Q: One lysine, on a helix of dihydroorotate dehydrogenase from Bacillota, sits among an aspartate, a tryptophan and a histidine from an antibody Fv.

The enzyme is the target, and its sequence, possibly a single domain, is: MNILIVGGDRLDNIKNKLNKCGINKVNHITGRKKGDKKIEIPKNTDVVLVLTDFIGHSMTEIIKKQSKKNHTLIMFSKRSWICIEENIKNIFID

The starting antibody is: VH: EVQLVESGGGLVQPGRSLRLSCTASGFDFEYYSMDWVRQAPGKGLEWVAEIDNEFWDYHTEYAESVKGRFTISRDDSKSIVYLQMNSLRTEDTALYYCTRVFSEEGPYGPRIAMDVWGKGTTVTVSS VL: DIQMTQSPSSVSASVGDRVTITCRASQSVFKLLNWYQQKPGKAPKLLIYKASTLQSGVPSRFSGSGSGTDFTLTISSLQPEDFASYFCQQSRSNRFTFGGGTKVEME

Predicted complex (target, then binder):
């Protein structure tokens, strides 16, 4: 399973916890870009997790439109592990 | 009471048009995705179309069997969803249900399931 | 589109029987698989969503299991009001699709 996390500066703790749940293919877009306006969801992404505490409105709109175009699942969560774990378990993990 | 009431069904000839309406009450309509599902006499369920809420820019999807002929739309101020059916065919004959779809995390997450159904309105396409 | 294959198409059973209905998806839908019950002349009713979560008001004799492509609806002890048709439906895609249905009827 391939997850794209959008927002947040560093995910080291969250990545480690996802790995322990068996999710080893984790990509990250920080939501901080220097003049780069081309953001693309990787082709094999199963779910996009948007961290609502750490993302700008314009990036959110880009990701929303791409997720609908690509039929990619998209979820919105606070950065806390409890919220992220709950979203992932509800849909992906037994 | 949460309720969906369909109307606008009837008997029409092939090639004609018909517009279905679904009036919603008892919930905050603007936060939900809305779908049409149909059932031909003695047959199973066939999903027809969906329209998302304003957060998703009213994104729409259609079953391949109706794409290009049917158009789903909504009016949040009136709590109504519509299905415009053009170029009707005999195989479009069915009972048409309006459904409410709830999402994970209110209006923001993935569409999960159809938790409210209307009683349906019958469309018969016959020469 | 994600195609849903439901089996059996019908089952004859008696009150008290354990009934098992299966649903297979043409590609993974994760846990985004729902079950509906439809009695004759009535609209469908949501029973189970996200593979195993019971909708409010649904009796505990109904249960769902599975993930990925293979899913099961089980009625642990069939009651007279459970004679109905049952449909699975995936919500992994915005373009929902249903299984062909299973009619549970009195033996």

What surrounds that lysine?

A: It is target K68, numbering sequentially along each chain rather than by an antibody convention. The antibody's heavy and light chains also cover a strand running from target L73 to F76 and a helix bearing target N90 and I91. None of these antibodies has been made or assayed, so structures and outcomes alike are predictions.

Q: The starting design is the first baseline. Heavy W56, in CDR-H2, rests against target K64, K68, I74 and F76. Could heavy W56Q cost the antibody some grip?

A: Yes, the predicted grip loosens greatly, and no reliable bound arrangement emerges. Glutamine probably cannot replace the broad ring that spans the target's helix and strand.

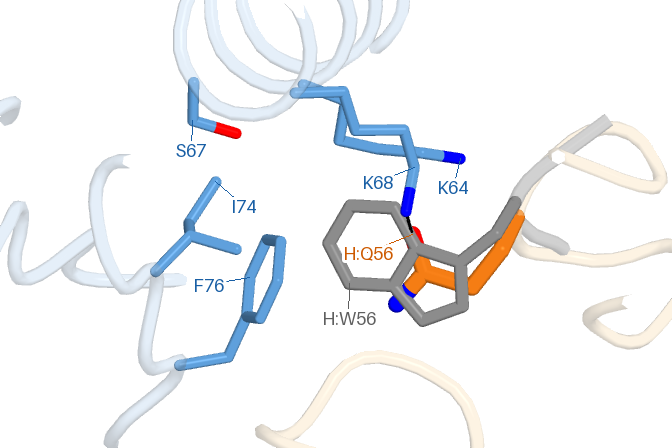
Heavy W56Q near target K64, K68, I74 and F76, with the old side chain gray, the new one orange and target residues blue. In every panel, a dashed line is a polar contact in that particular model; some don't hold up in repeat predictions, and the text doesn't count them.

Q: Heavy D52, in the same loop, forms a salt bridge with target K68. If the baseline acquires heavy D52E, which way does binding move?

A: Probably nowhere. The salt bridge persists, suggesting that the flexible lysine accommodates either length of acid. The baseline keeps aspartate.

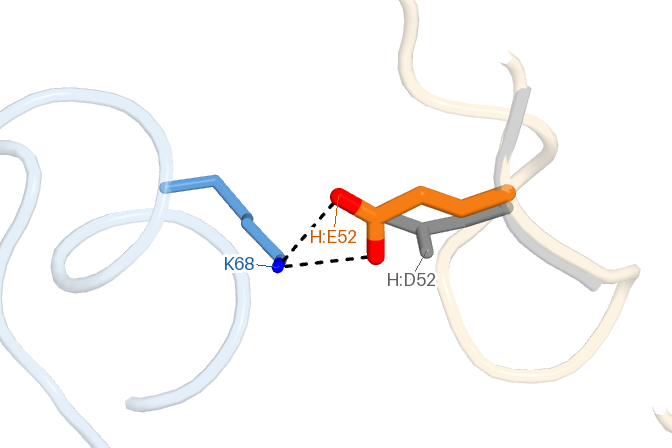
Heavy D52E beside target K68.

Q: Heavy E104, in CDR-H3, hydrogen-bonds to target N90. How does heavy E104L change affinity?

A: It raises the predicted affinity, and this candidate becomes the baseline. Leucine lies against target N90 and I91, a spot that seems to reward nonpolar packing. Elsewhere, light K50 gains a hydrogen bond to target N90 and light R95 meets target H71, while heavy Y108 eases off target F76.

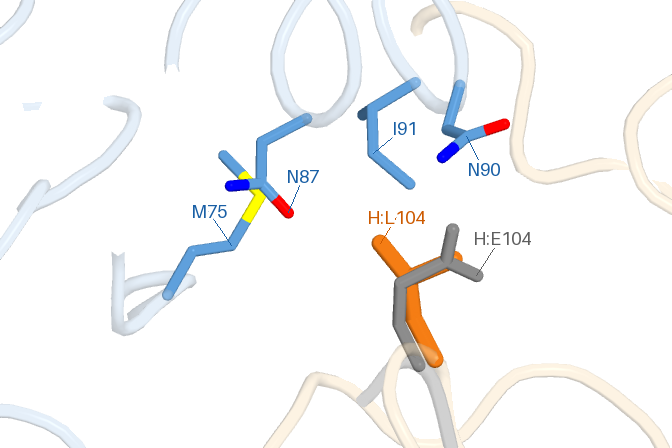
Heavy E104L near target M75, N87, N90 and I91.

Q: In CDR-H2, heavy F55 contacts target K64 and F76, with a backbone hydrogen bond to that lysine, and heavy H59 leans on target K68. True or false: with heavy F55Y and H59D, the antibody binds less well than the baseline.

A: True, it is predicted to bind far less well, and the baseline stands. With no dependable structure for this candidate, neither edit can be singled out.

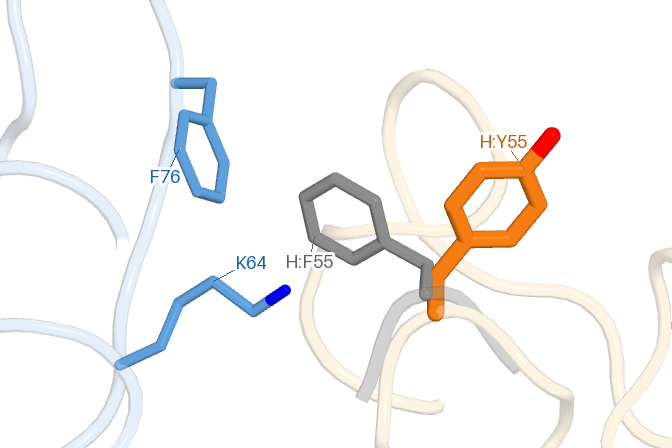
Heavy F55Y beside target K64 and F76.

Q: Heavy H59 touches target K68, while light K50, in CDR-L2, hydrogen-bonds to target N90. Are heavy H59L and light K50E likely to reinforce the interaction?

A: No, they likely undermine it, and both are dropped. The antibody's placement becomes uncertain. Losing the histidine ring or reversing the charge beside target N90 could each be responsible.

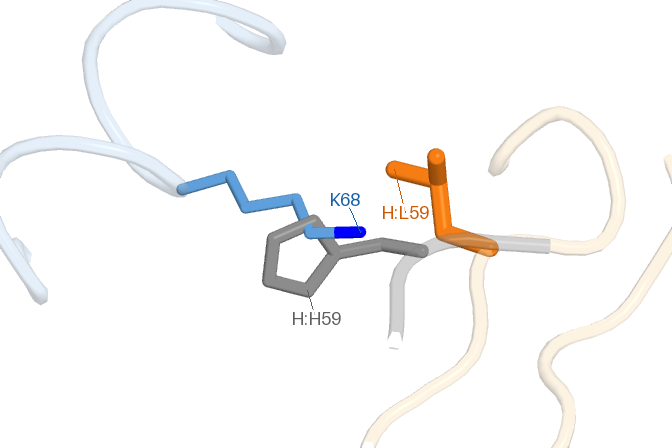
Heavy H59L beside target K68.

Q: Heavy A113, in CDR-H3, has no lasting contact with the target. Could heavy A113G loosen the grip?

A: No, the modelled grip stays about as before. Glycine makes no lasting contact either, so the methyl group seems to matter little to binding. Alanine stays.

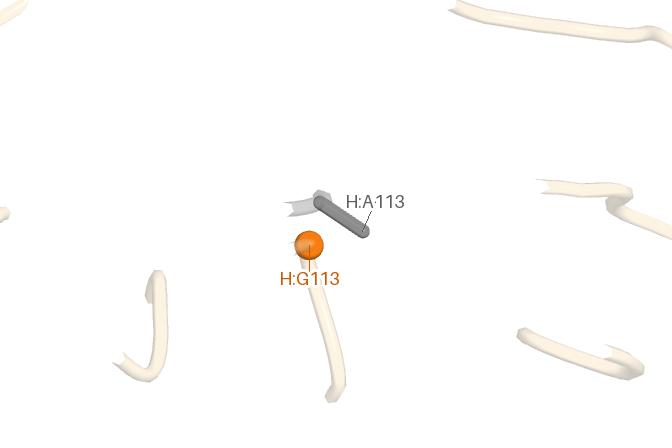
Heavy A113G, with no target residue near enough to draw.

Q: Heavy I112, in CDR-H3, grazes target I91. Light R92, in CDR-L3, forms a salt bridge with target D46, hydrogen-bonds to the target H71 backbone and lies against target L73. Where would heavy I112T with light R92F take binding?

A: Most likely far downward, so neither is kept. No convincing complex forms in the prediction. Phenylalanine cannot supply arginine's polar contacts, which is a plausible cause, though the threonine may contribute.

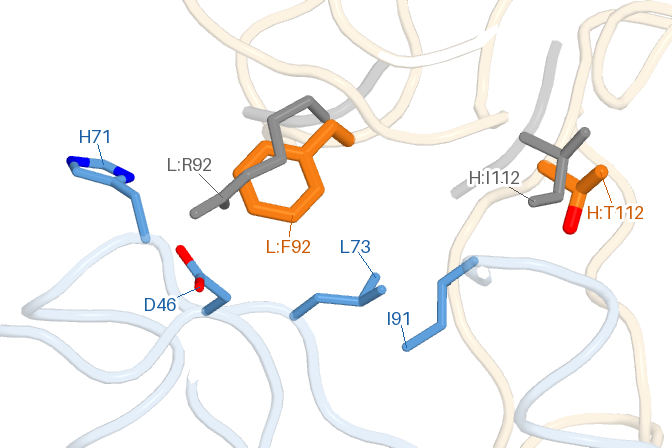
Light R92F and heavy I112T near target D46, H71, L73 and I91.

Q: Heavy P110, in CDR-H3, covers target L73 and M75. Light K31, in CDR-L1, pairs backbone to backbone with target I91, touches target I91 and F92, and hydrogen-bonds to the target I93 backbone. How do heavy P110I and light K31V change affinity?

A: They probably raise it, and both enter the baseline. Isoleucine covers the same strand residues, while valine keeps the backbone pairing and touches target I91 and I93. Some packing is lost, by heavy L104 on target I91 and by light F30 on target I91 and F92. Isoleucine may fit the greasy strand better, but the contacts do not settle which edit helps.

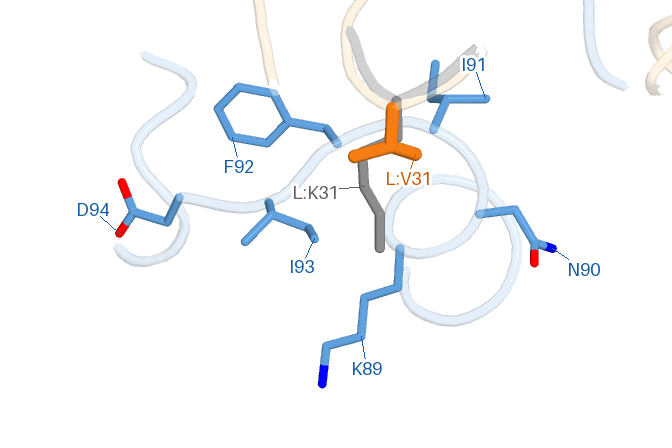
Light K31V alongside target K89 through D94.

Q: Heavy W56 spans target K64, K68, I74 and F76, and heavy H59 also meets target K68. True or false: heavy W56Q with H59Y leaves binding weaker than the baseline's.

A: True, much weaker by prediction, with no trustworthy placement, so both are discarded. Heavy W56Q is similarly damaging alone, so the missing tryptophan probably suffices to explain this. The tyrosine does not rescue it.

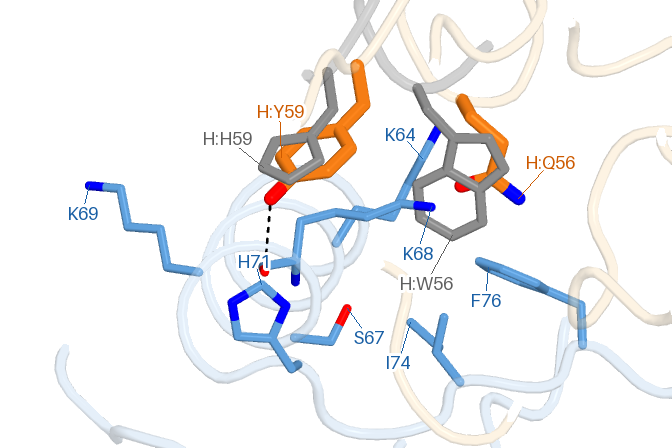
Heavy W56Q and H59Y near target K64, K68, H71, I74 and F76.

Q: In CDR-H3, heavy E105 sits near target E86, another negative charge, and heavy Y108 only brushes target F76. Is the interaction likely to be reinforced by heavy E105R and Y108S?

A: Yes, it likely is, and this candidate becomes the baseline. Arginine hydrogen-bonds to target N87, and serine hardly reaches target F76. Relief of charge repulsion is a reasonable explanation, although neither edit appears alone.

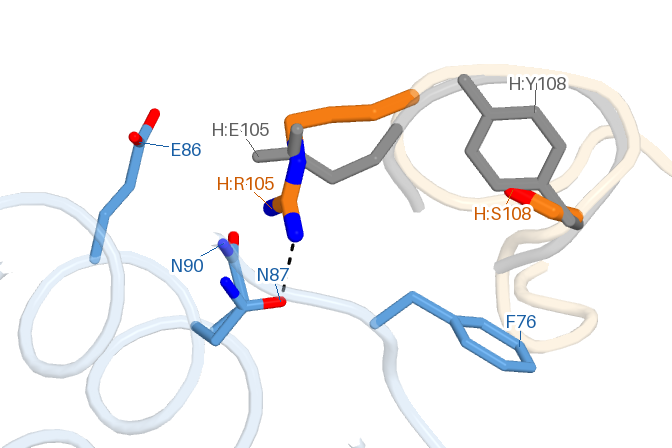
Heavy E105R and Y108S near target F76, E86, N87 and N90.

Q: Light R92 pairs its charge with target D46 and rests on target L73. Could light R92K cost some grip?

A: No, the predicted grip is about the same, and the baseline keeps arginine. Lysine loses the salt bridge and merely skims target H71 and L73. That bridge therefore seems dispensable, at least while a flexible, positive side chain remains.

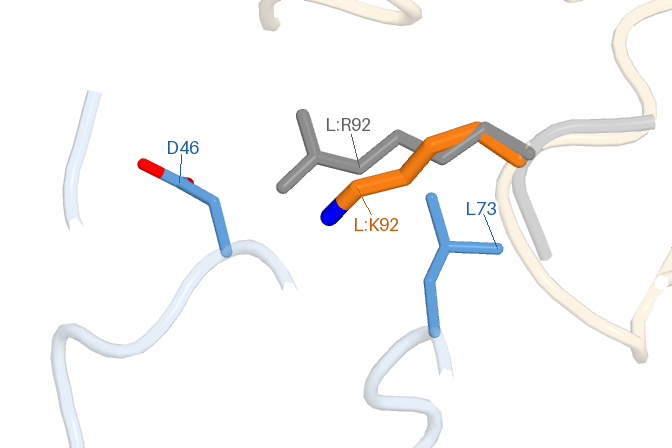
Light R92K beside target D46 and L73.

Q: Heavy F55 lies against target K64 and F76, and light V31 against target I91, F92 and I93. Suppose the baseline acquires heavy F55M and light V31L. Which way does binding go?

A: Downward, most likely, so the baseline holds. Both positions keep their backbone hydrogen bonds, and leucine adds target D94 to valine's contacts, but methionine loses the ring's packing. That loss may be the cause, though leucine's share is unknown.

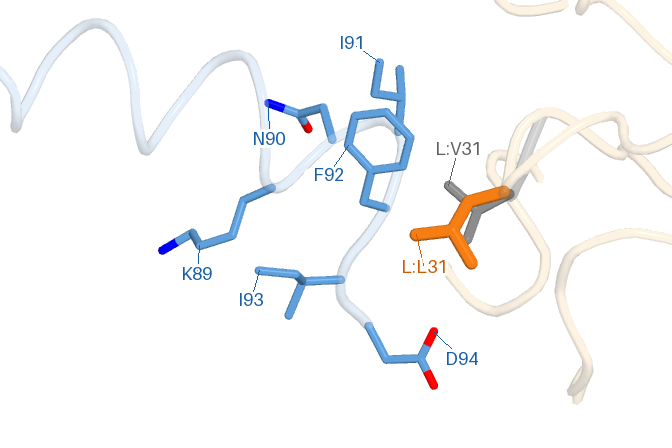
Light V31L alongside target K89 through D94.

Q: Light V31 still meets target I91, F92 and I93, while light R95, in CDR-L3, rests on target H71. What do light V31K and R95S do to affinity?

A: They probably raise it, and both are carried forward. The restored lysine keeps the backbone pairing and packing with target I91 and regains its hydrogen bond to the target I93 backbone. Serine scarcely touches target H71, but light S93 now hydrogen-bonds to that histidine, light N94 to target K68, and heavy L104 returns to target I91. A smaller side chain may let CDR-L3 settle closer, though the edits' effects cannot be separated.

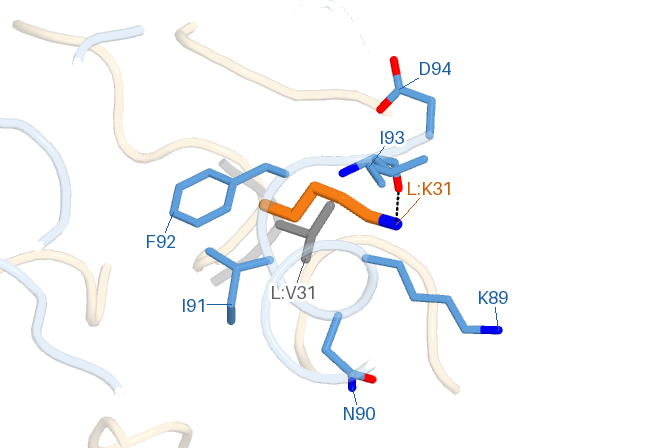
Light V31K alongside target K89 through D94.

Q: Heavy H59 touches target K68, and light F30, in CDR-L1, nestles among target M1, D46, L73, I91 and F92. True or false: with heavy H59Q and light F30A, binding falls short of the baseline's.

A: True, predicted binding falls far short, and neither edit stays. Glutamine still touches target K68, but alanine reaches only target I91 and F92, probably leaving a hydrophobic hollow unfilled. Contacts also shift around target K68, which loses heavy D52 and W56 and forms a salt bridge with heavy E61 in the framework, so either edit may do harm.

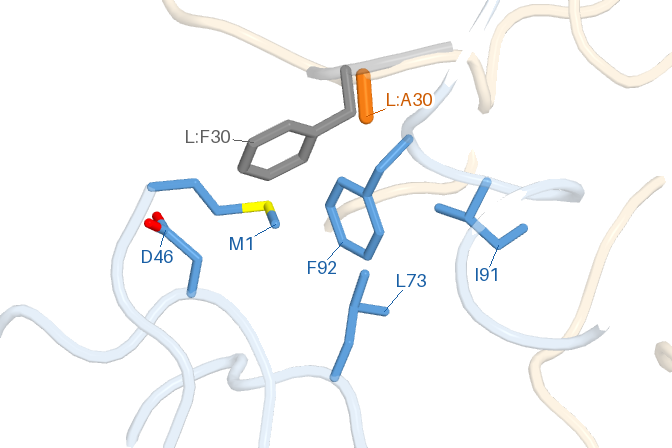
Light F30A near target M1, D46, L73, I91 and F92.

Q: Heavy L104 contacts target N90 and I91, and light L32, in CDR-L1, contacts target L73 and I91. Are heavy L104K and light L32Y likely to strengthen the interaction?

A: No, they likely undermine it severely, and the baseline is unchanged. Lysine finds no stable contact, while tyrosine keeps leucine's partners. The links from light K31 to the target I93 backbone and from light R92 to target D46 also disappear. A charge may suit this nonpolar patch poorly, or the larger ring may displace its neighbours.

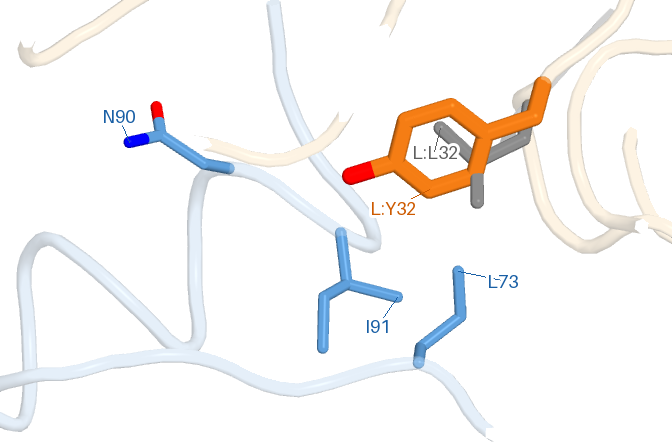
Light L32Y near target L73, N90 and I91.

Q: Heavy F55 sets its ring against target K64 and F76. Could heavy F55Y alone weaken the grip?

A: No, the computed grip is roughly unchanged, and phenylalanine stays. Tyrosine preserves the packing and the backbone hydrogen bond, although light K50 loses its bond to target N90. This points to heavy H59D as the likelier problem in the earlier pairing, albeit on a different baseline.

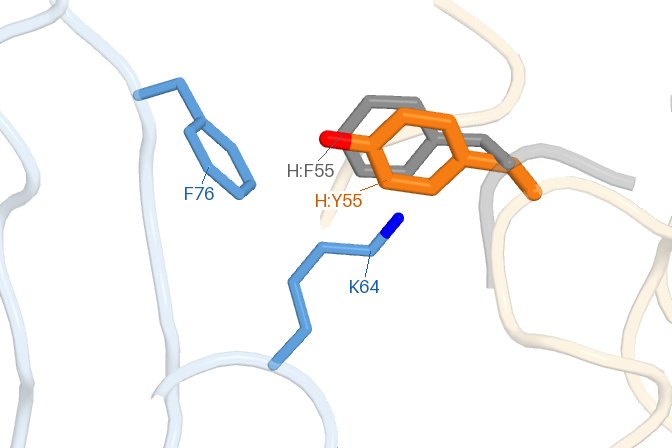
Heavy F55Y with target K64 and F76.

Q: Light K31 hydrogen-bonds to the backbone at target I91 and I93, and light R92 engages target D46 and L73. If the baseline takes on light K31D and R92Y, where does binding move?

A: Sharply downward, most likely, so both are left out. There is no reliable structure to explain it. One possibility is electrostatic, since the edits remove positive charge and add an acid near a surface carrying target D46 and D94.

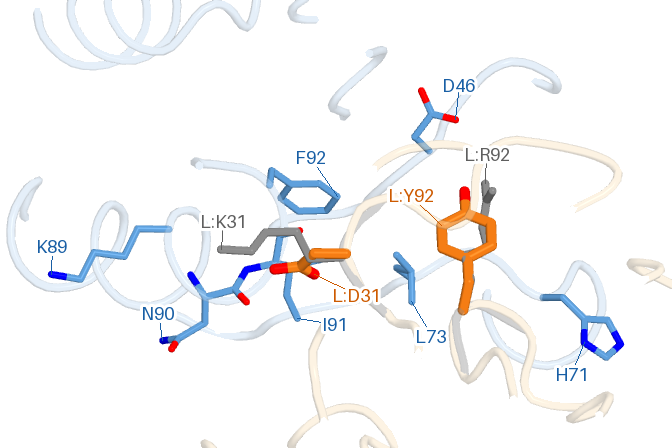
Light R92Y and K31D, overlaid on the earlier design's pose, near target D46, H71, L73 and I91.

Q: Heavy I112 just brushes target I91, while light L32 sits against target L73 and I91. How do heavy I112V and light L32E affect affinity?

A: They are predicted to lower it greatly, leaving no clear bound position, and neither is adopted. Burying glutamate against hydrophobic side chains is probably costlier than trimming isoleucine, but the pair cannot prove that.

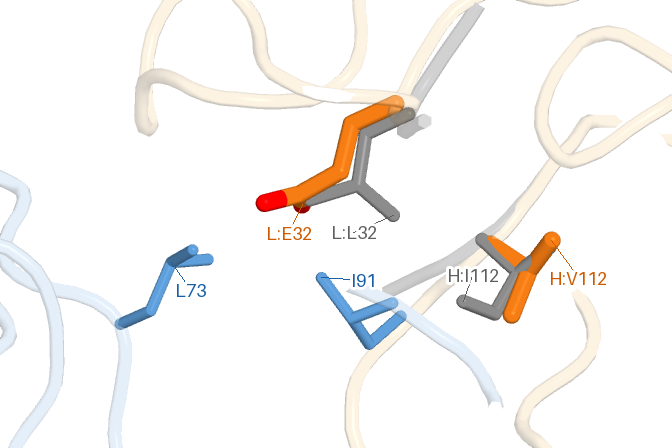
Light L32E and heavy I112V, overlaid on the earlier design's pose, near target L73 and I91.

Q: Which design comes out best overall?

A: The one carrying heavy E104L, E105R, Y108S and P110I with light R95S, light K31 having returned. It is predicted to bind far better than the start, with a confidently modelled interface.

Its sequence is: VH: EVQLVESGGGLVQPGRSLRLSCTASGFDFEYYSMDWVRQAPGKGLEWVAEIDNEFWDYHTEYAESVKGRFTISRDDSKSIVYLQMNSLRTEDTALYYCTRVFSLRGPSGIRIAMDVWGKGTTVTVSS VL: DIQMTQSPSSVSASVGDRVTITCRASQSVFKLLNWYQQKPGKAPKLLIYKASTLQSGVPSRFSGSGSGTDFTLTISSLQPEDFASYFCQQSRSNSFTFGGGTKVEME

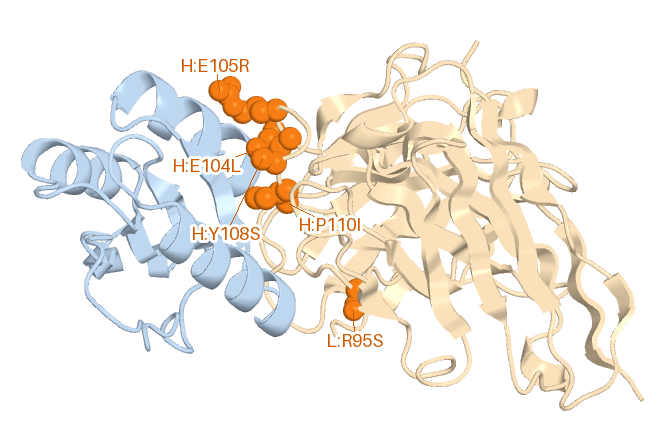
The whole final complex, with the target pale blue, the antibody pale orange and side chains that differ from the start as orange spheres.

Q: What does this target want from a binder?

A: The predictions favor a hydrophobic core. That means tryptophan at heavy 56 across target K64, K68, I74 and F76, phenylalanine or tyrosine at heavy 55, and phenylalanine at light 30. Aliphatic side chains at heavy 104, heavy 110 and light 32 cover target L73, M75 and I91.

Around that core, they favor complementary polar groups. Either acid serves at heavy 52, with histidine at heavy 59, beside target K68. Heavy R105 forms a salt bridge with target E86 in the final model, light K31 pairs with the target I91 backbone, and light 92 accepts arginine or lysine. A small residue at light 95 accompanies added hydrogen bonds from its loop.

They argue most directly against trading heavy W56 for glutamine. On the weaker evidence of paired edits, they also discourage shrinking light F30, replacing heavy H59, putting a charge at heavy 104 or light 32, an acid at light 31 or 50, or an aromatic ring at light 92.